Engineer: The target is thioredoxin-like protein 4B: MSYLLRGLETKLDIDAAITQTKDKVLVLRFGRTQDAVCMQMDDILAKCEIELGRMASIYTIDTDIDEVEIYCQYFDISLIPSTVFYFNGQHMKVDFRTPDHTKFVGAFYEKQDCIDLIEVSFDCMRSCIMGF
The starting nanobody is: EVQLVESGGGTVQPGGSLRLSCEVSGTFYRMIRSGWDRQAPGKQRELVATIIFRTIINYADSVKGRFAISRDKDKNTVYLEMNNLKPEDTAVYYCDVGAFLRRSGEQVRSWGQGTQVTVSS

A model of the two together, with the target as the first chain:
């Protein structure tokens, strides 16, 4: 169970994930693996990755790691879990009825919601250069 | 465009129930969220309930346990069942949806004209 999702532990690894993940939705979950809500989110994300196959790459980012703090600041991570989505280096923005459209805050409770979000991200970003 | 038709408002006594309906139509790629806002006289418009995609549901604290939001996936209809209504629930209720308009990722937010709910003794 501890190896269902891969972690990124350095700024360089996150940079590489963003710049080098091609023709897939990159999913970056900021939080802590032992946090109860993050555990709920990670369980759903792991199930989604299995079903989605080649459509997505999903990584966890531990917000307590000093080397990743610059990304926590960049994405204004104040609540965990927070999840951001990229496609071919482009950051997806979605209006979840929150002031901040750059990330999804909280957890999914059913696999299908996660699948729906990743599928729409894949379709929209594959068809478009930039999210608006 | 996304188009909304709200119905089900009216006047009820305290403790009563109403069911609001919102029929969502028009041309769009994928609904992101749907829900209900309300605006009482002299107050700011506030979120009452929302569904993100299929199952992520949020309620305002003031209505938890009394209101239930649901969606008919076959008809793109959003419902708000309001039970144990109180005078402070008196407001114009607006159906509010967000959707991807096109596969290109264009997003739109739409709401209707609103339906009046009045709870009076």
């Amino acid at each position: 169970m501890s190896y269902l999702l891969r972690g990124l532990e350095t700024k360089l690894d996150i940079d590489a994930a963003i710049t080098q993940t091609k023709d897939k939705v990159l999913v970056l979950r900021f939080g802590r693996t032992q946090d109860a809500v993050c555990m709920q989110m990670d369980d759903i994300l792991a199930k989604c990755e299995i079903e989605l196959g080649r459509m997505a790459s999903i990584y966890t980012i531990d917000t307590d790691i000093d080397e990743v703090e610059i990304y926590c600041q960049y994405f204004d991570i104040s609540l965990i879990p927070s999840t951001v989505f990229y496609f071919n280096g482009q950051h997806m923005k979605v209006d979840f009825r929150t002031p901040d459209h750059t990330k999804f805050v909280g957890a999914f409770y059913e696999k299908q919601d996660c699948i729906d979000l990743i599928e729409v991200s894949f379709d929209c970003m594959r068809s478009c250069i930039m999210g608006f | 465009e996304v188009q909304l038709v709200e119905s089900g408002g009216g006047t009820v006594q305290p403790g009563g129930s109403l069911r609001l309906s919102c029929e969502v139509s028009g041309t769009f790629y994928r609904m992101i969220r749907s829900g209900w806002d309300r605006q009482a006289p002299g107050k700011q418009r506030e979120l009452v309930a929302t569904i993100i995609f299929r199952t992520i549901i949020n309620y305002a604290d003031s209505v938890k346990g009394r209101f239930a939001i649901s969606r008919d996936k076959d008809k793109n209809t959003v419902y708000l069942e309001m039970n144990n209504l109180k005078p402070e629930d008196t407001a114009v209720y607006y159906c509010d949806v967000g959707a991807f308009l096109r596969r290109s990722g264009e997003q739109v937010r739409s709401w209707g004209q609103g339906t009046q709910v009045t709870v009076s003794s």
How does it sit?

Analyst: Its CDR2 loop covers the target's Phe96, Phe104 and Phe108 and reaches the helix bearing Asp113 and Leu117. CDR1 and CDR3 meet Val120 and Asp123 farther along that helix, while the binder's Asp37 and Asp96 pair with target Arg97. Numbering is sequential along each chain, not by antibody convention. All structures and binding effects here are computed and would need experiments to confirm them.

Engineer: The first mutant is Tyr29→Asn + Phe53→Trp. In the binder, Tyr29 touches target Val120 and hydrogen-bonds to Asp123, while Phe53 lies against target Asp116 and Leu117.

Analyst: Predicted affinity is far lower, and no reliable pose emerges. Tryptophan may crowd the helix, or asparagine may cover too little of it. The starting design remains the baseline.

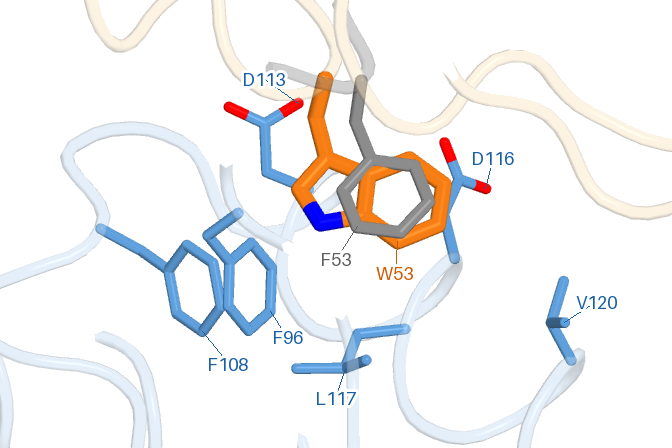
Phe53→Trp near target Asp116 and Leu117, with the old side chain gray, the new one orange and target residues blue. Throughout, dashed lines are the polar contacts of just the one model drawn; the text counts only contacts that most of the models share.

Engineer: And Arg33→His + Gly98→Lys? Arg33 salt-bridges to target Asp95 and touches Phe96 and the like-charged Arg97. Gly98 has no stable partner.

Analyst: This outperforms in silico and becomes the baseline. His33 rests against target Arg97, Lys98 grazes Phe132, and binder Ser104 gains a backbone hydrogen bond to Ser127. Relieving charge repulsion may outweigh the lost salt bridge, though either mutation could be responsible.

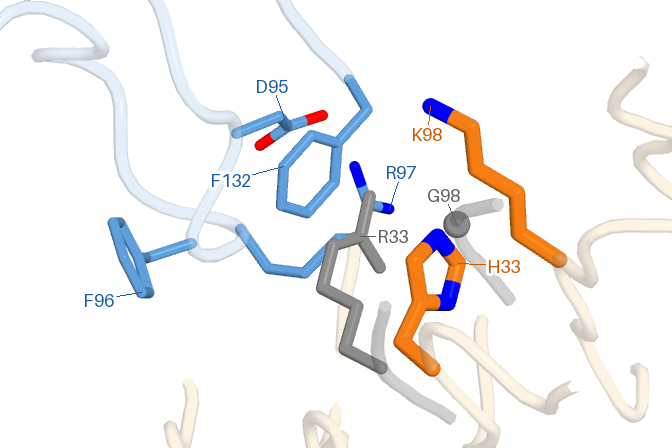
Arg33→His + Gly98→Lys with target Asp95, Arg97 and Phe132.

Engineer: What about His33→Arg + Phe100→Tyr? His33 touches target Arg97, and Phe100 covers Val120 and Cys124.

Analyst: The pair is predicted to impair binding severely, leaving the pose uncertain. The repulsion presumably returns, but the starting design docked with Arg33, so tyrosine's hydroxyl may also suit this nonpolar patch poorly.

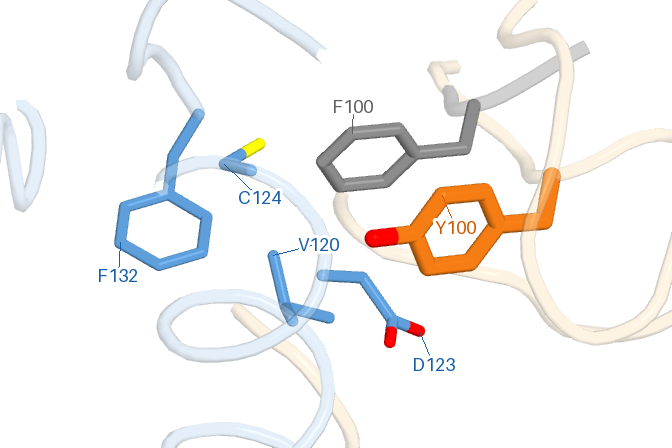
Phe100→Tyr beside target Val120 and Cys124.

Engineer: Next is Arg30→Lys + Ile57→Thr. Arg30 now salt-bridges to target Asp116 and Glu119, bonds to the Asp116 backbone and touches Val120. Ile57 has no lasting contact.

Analyst: Predicted affinity is higher, so both carry forward. Lys30 keeps the salt bridges and lies along target Asp116 and Val120, while Thr57 stays clear. Lysine may fit this acidic patch more neatly, but the contacts change too little to assign credit.

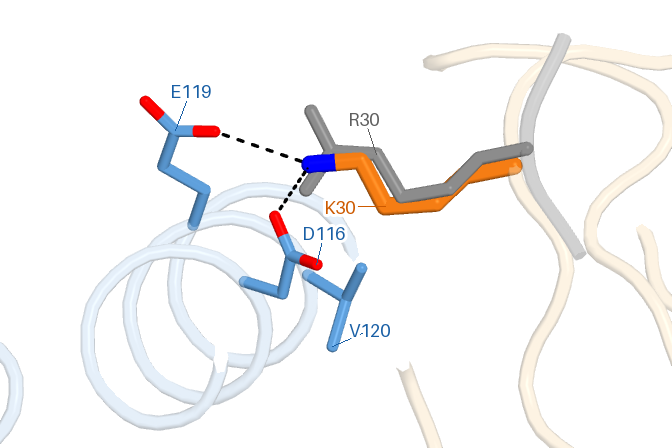
Arg30→Lys with target Asp116, Glu119 and Val120.

Engineer: How does Phe53→Leu + Arg54→Glu fare? Phe53 spans target Asp116, Leu117, Val120 and Phe132. Arg54 touches Gln112, bonds through its backbone to Asp113 and pairs with Asp116.

Analyst: It underperforms badly in silico. Both new residues touch only target Asp113, and binder Lys30 loses Glu119. Leucine probably covers too little, while glutamate brings negative charge to an acidic helix.

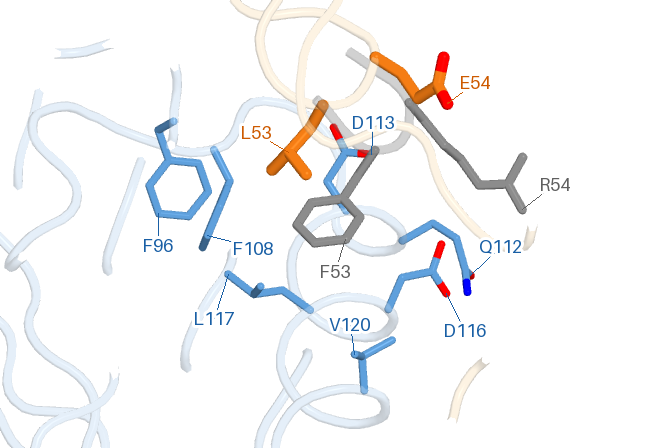
Phe53→Leu + Arg54→Glu near target Asp113, Asp116 and Leu117.

Engineer: Consider Tyr29→Trp + Gly105→Ser. Tyr29 hydrogen-bonds to target Asp123, and Gly105 brushes Ser127 and Ile129.

Analyst: Predicted affinity is essentially unchanged, so the baseline stays. Trp29 lies across target Glu119, Val120 and Asp123, and Ser105 bonds to Asp123 and Ser127. Binder Ser104 loses its bond to Ser127, however, so gains and losses may cancel.

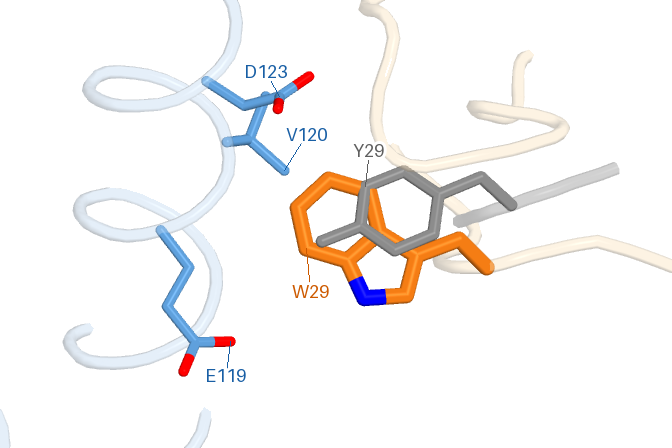
Tyr29→Trp beside target Glu119, Val120 and Asp123.

Engineer: Then Ile56→Leu + Phe100→Gly? Ile56 nestles among target Phe96, Phe104, Phe108 and Asp113, and Phe100 covers Val120 and Cys124.

Analyst: That is predicted to diminish binding greatly. The nanobody docks differently, with Leu56 against target Tyr109 and Gly100 just grazing Cys124. Removing the ring is the more drastic change and plausibly costs a hydrophobic anchor.

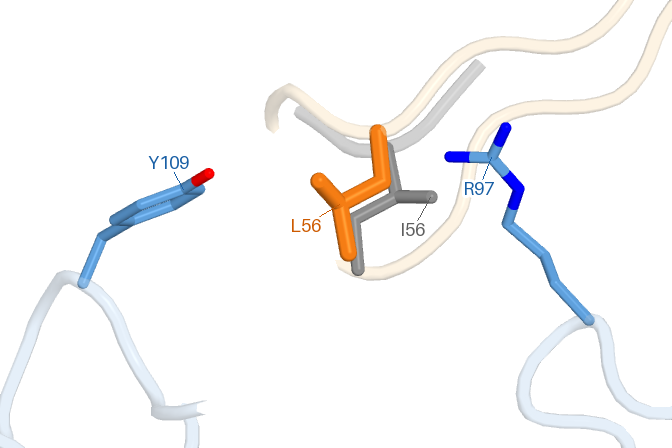
Ile56→Leu near target Arg97 and Tyr109, with the old binder overlaid on the new pose.

Engineer: What of Phe53→Leu + Arg103→Gly? Phe53 lies along the target helix and reaches Phe132, while Arg103 salt-bridges to Asp123.

Analyst: Predicted affinity drops steeply. The pose shifts, Leu53 touches only target Asp113, and Gly103 makes a backbone bond to Ser127. Binder Lys98 gains a salt bridge to Asp95, apparently too little to offset the lost packing and charge pair.

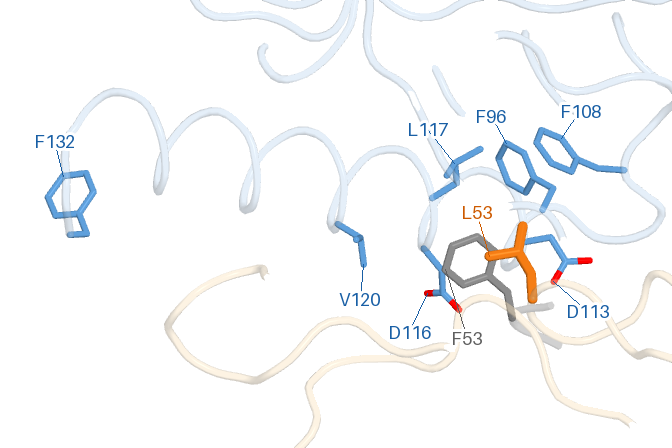
Phe53→Leu near target Asp113, Leu117 and Phe132.

Engineer: Suppose we take Phe100→Pro + Arg103→Ser, replacing the residues that meet target Val120, Cys124 and Asp123.

Analyst: The mutant underperforms in silico. Neither replacement holds a contact, the pose shifts, and binder Tyr29, Asn58 and Ser104 lose hydrogen bonds. Both side chains are probably too short to reach the helix.

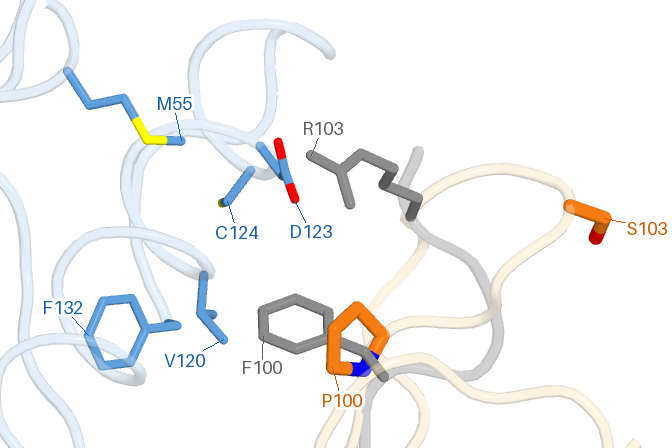
Phe100→Pro + Arg103→Ser near target Val120, Asp123 and Cys124.

Engineer: And Phe53→Leu + Arg103→Ser, changing the ring against target Leu117 and the charge paired with Asp123?

Analyst: Predicted affinity is much lower. Leu53 touches target Asp113, Asp116 and Leu117 but misses Val120 and Phe132, and Ser103 has no partner. The previous mutant also had Ser103 and suffered less, hinting that the ring at 53 matters.

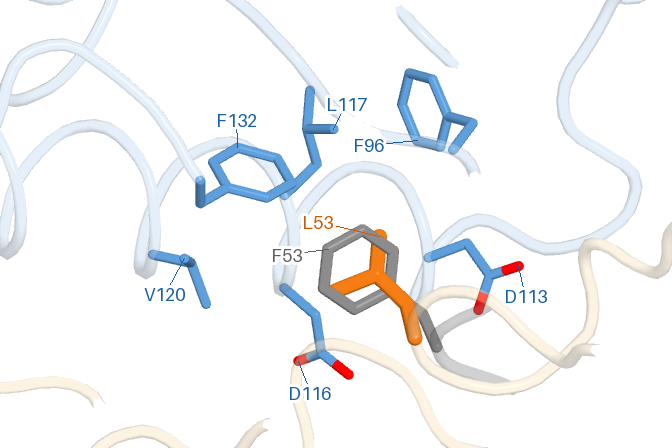
Phe53→Leu with target Asp116, Leu117, Val120 and Phe132.

Engineer: Now Ile52→Lys + Phe53→Leu. Ile52 rests on target Phe96, next to Phe53 on the helix.

Analyst: These are predicted to impair binding heavily. Lys52 gains a salt bridge to target Asp95, and Leu53 moves to Phe96 and Asp113, but binder His33, Asp37 and Leu47 all lose Arg97. The added positive charge may displace that arginine. Leu53 also recurs in large losses, though never alone.

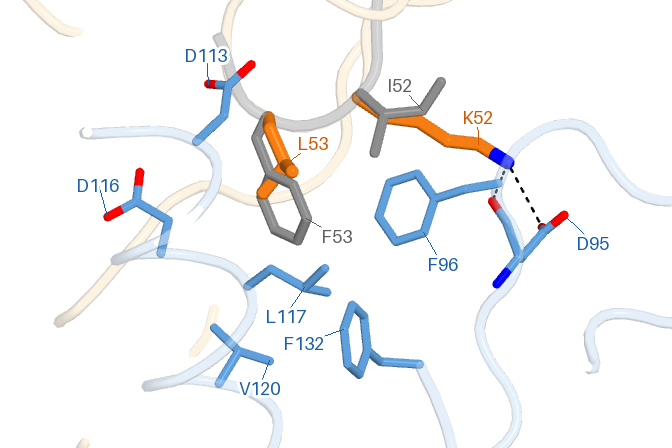
Ile52→Lys + Phe53→Leu near target Asp95, Phe96 and Asp113.

Engineer: What happens with Ile56→Leu + Ser104→Ala? Ile56 sits in the target's phenylalanine cluster, and binder Ser104 bonds through its backbone to Ser127.

Analyst: It performs on par in silico and is not carried forward. Leu56 still meets target Phe96, Phe104 and Phe108, and Ala104 keeps the bond, which needs no side chain. Leucine's tolerance here points to Gly100 as the cause of the earlier loss.

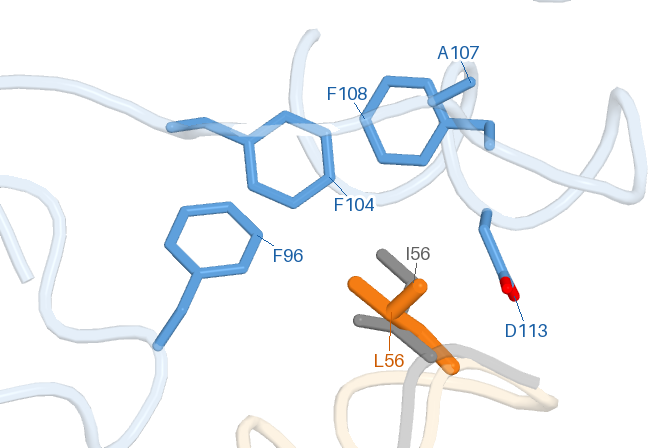
Ile56→Leu among target Phe96, Phe104 and Phe108.

Engineer: Take Thr55→Ile + Glu106→Trp. Thr55 touches target Glu110 and hydrogen-bonds to Asp113 through both backbone and side chain. Glu106 skims Ile129.

Analyst: Predicted affinity is far lower, with no trustworthy pose. Isoleucine lacks the hydroxyl that bonds to target Asp113, a likely cost, though the bulky tryptophan could also interfere.

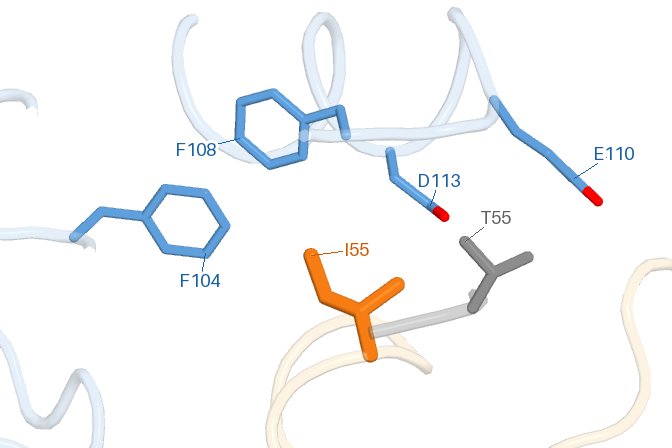
Thr55→Ile beside target Glu110 and Asp113.

Engineer: How about His33→Leu + Gly105→Lys? His33 leans on target Arg97, and Gly105 lightly touches Ser127 and Ile129.

Analyst: Predicted binding holds about level, so the baseline stands. Leu33 meets target Phe96 and Arg97, and Lys105 pairs with Asp123, while binder Tyr29 loses its bond to that aspartate. The new salt bridge may simply replace an existing interaction.

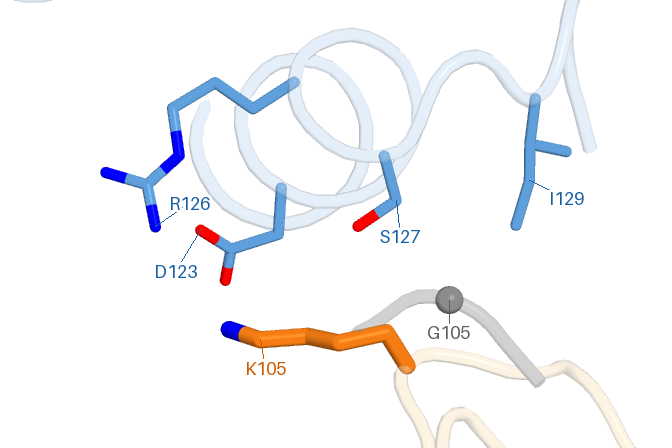
Gly105→Lys near target Asp123, Arg126 and Ser127.

Engineer: And Thr55→Glu + Arg103→Tyr? Thr55 bonds to target Asp113 beside Glu110, and Arg103 pairs with Asp123.

Analyst: This is predicted to diminish binding sharply, and the pose is unresolved. Glutamate would lack the hydroxyl and face the target's acids, while tyrosine cannot form a salt bridge. Either could explain it.

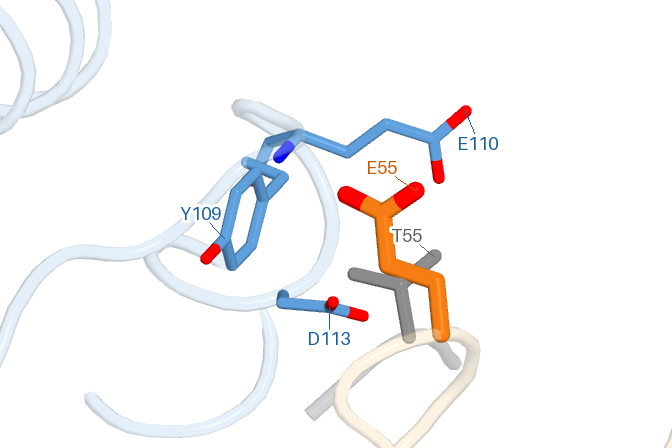
Thr55→Glu near target Glu110 and Asp113.

Engineer: Next comes Ile32→Met + Val108→Ile. Ile32 touches target Phe132, and Val108 has no consistent contact.

Analyst: The pair is predicted to boost binding and becomes the baseline. Met32 still meets target Phe132, and Ile108 stays off the target. Binder Phe53 trades Phe132 for Asp113, and Ile56 loses Phe96 and Asp113. Flexible methionine may fit the ring better, but the contacts don't explain the gain.

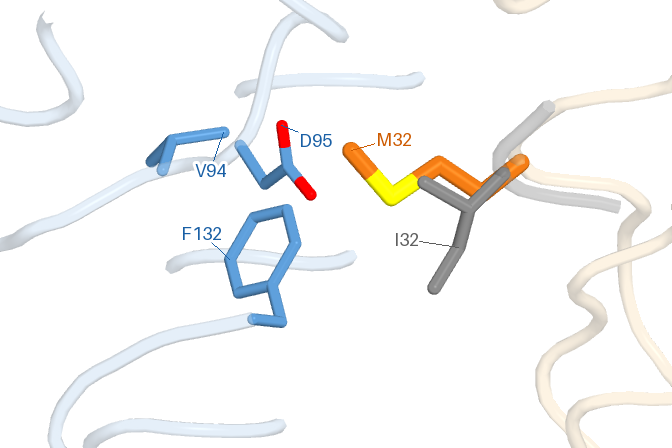
Ile32→Met near target Val94, Asp95 and Phe132.

Engineer: What about Ala99→Val + Gln107→Leu? Ala99 has no stable partner, and Gln107 grazes target Cys124, Ile129, Gly131 and Phe132.

Analyst: Predicted affinity is lower. Leu107 presses against target Cys124, Ile129 and Phe132, Val99 stays clear, and binder Ser104 loses its bond to Ser127. The extra packing may come at the expense of CDR3's shape.

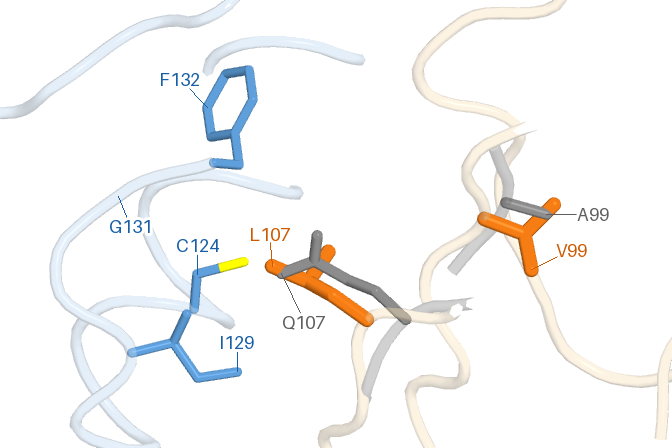
Ala99→Val + Gln107→Leu near target Cys124, Ile129 and Phe132.

Engineer: And Ser34→Ala + Gln107→Leu? Ser34 makes no lasting contact, and Gln107 skims the target around Ile129.

Analyst: It underperforms by a wide margin in silico. Leu107 packs as before and Ala34 has no partner, so the contacts don't account for the drop. Leucine is common to both losses, but Ser34 might support the binder's own structure.

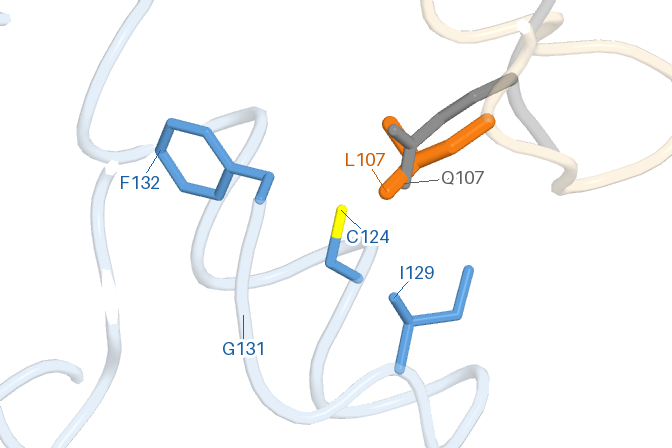
Gln107→Leu with target Cys124, Ile129, Gly131 and Phe132.

Engineer: Which design is best overall?

Analyst: The one carrying Arg30→Lys + Ile32→Met + Arg33→His + Ile57→Thr + Gly98→Lys + Val108→Ile. Its predicted affinity is far higher than the start's, and its modelled interface is confident.
Its sequence is: EVQLVESGGGTVQPGGSLRLSCEVSGTFYKMMHSGWDRQAPGKQRELVATIIFRTITNYADSVKGRFAISRDKDKNTVYLEMNNLKPEDTAVYYCDVKAFLRRSGEQIRSWGQGTQVTVSS

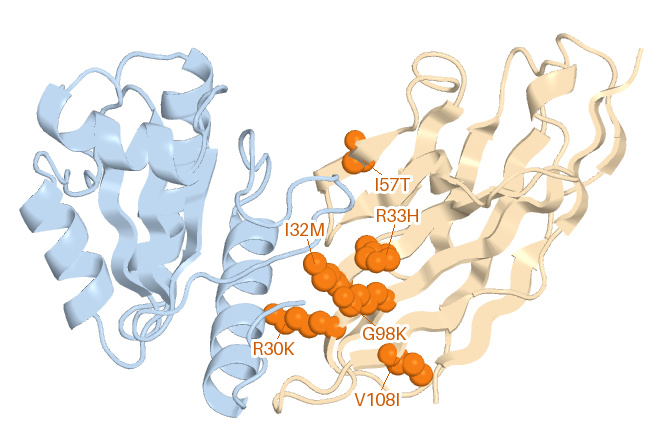
The final complex, with the target pale blue, the binder pale orange and side chains that differ from the start as orange spheres.

Engineer: So what does this target want from a binder?

Analyst: The predictions favor phenylalanine at binder positions 53 and 100, against target Leu117 and the Val120–Cys124 patch. They favor aliphatic residues at 52, 56 and 32 for the target's exposed phenylalanines. The acidic helix suits Thr55 bonding to Asp113, a positive residue at 30 for Asp116 and Glu119, and Arg54 nearby. Target Arg97 suits binder Asp96 and a largely uncharged neighbor at 33.

They disfavor replacing Phe53, Phe100 or Thr55, putting acids against the helix, adding positive charge near target Arg97, and leucine at 107. Arg103 also seems worth keeping, although its salt bridge is absent from the final model. Because mutations came in pairs, each preference is an inference, and extra contacts alone do not reliably improve predicted binding.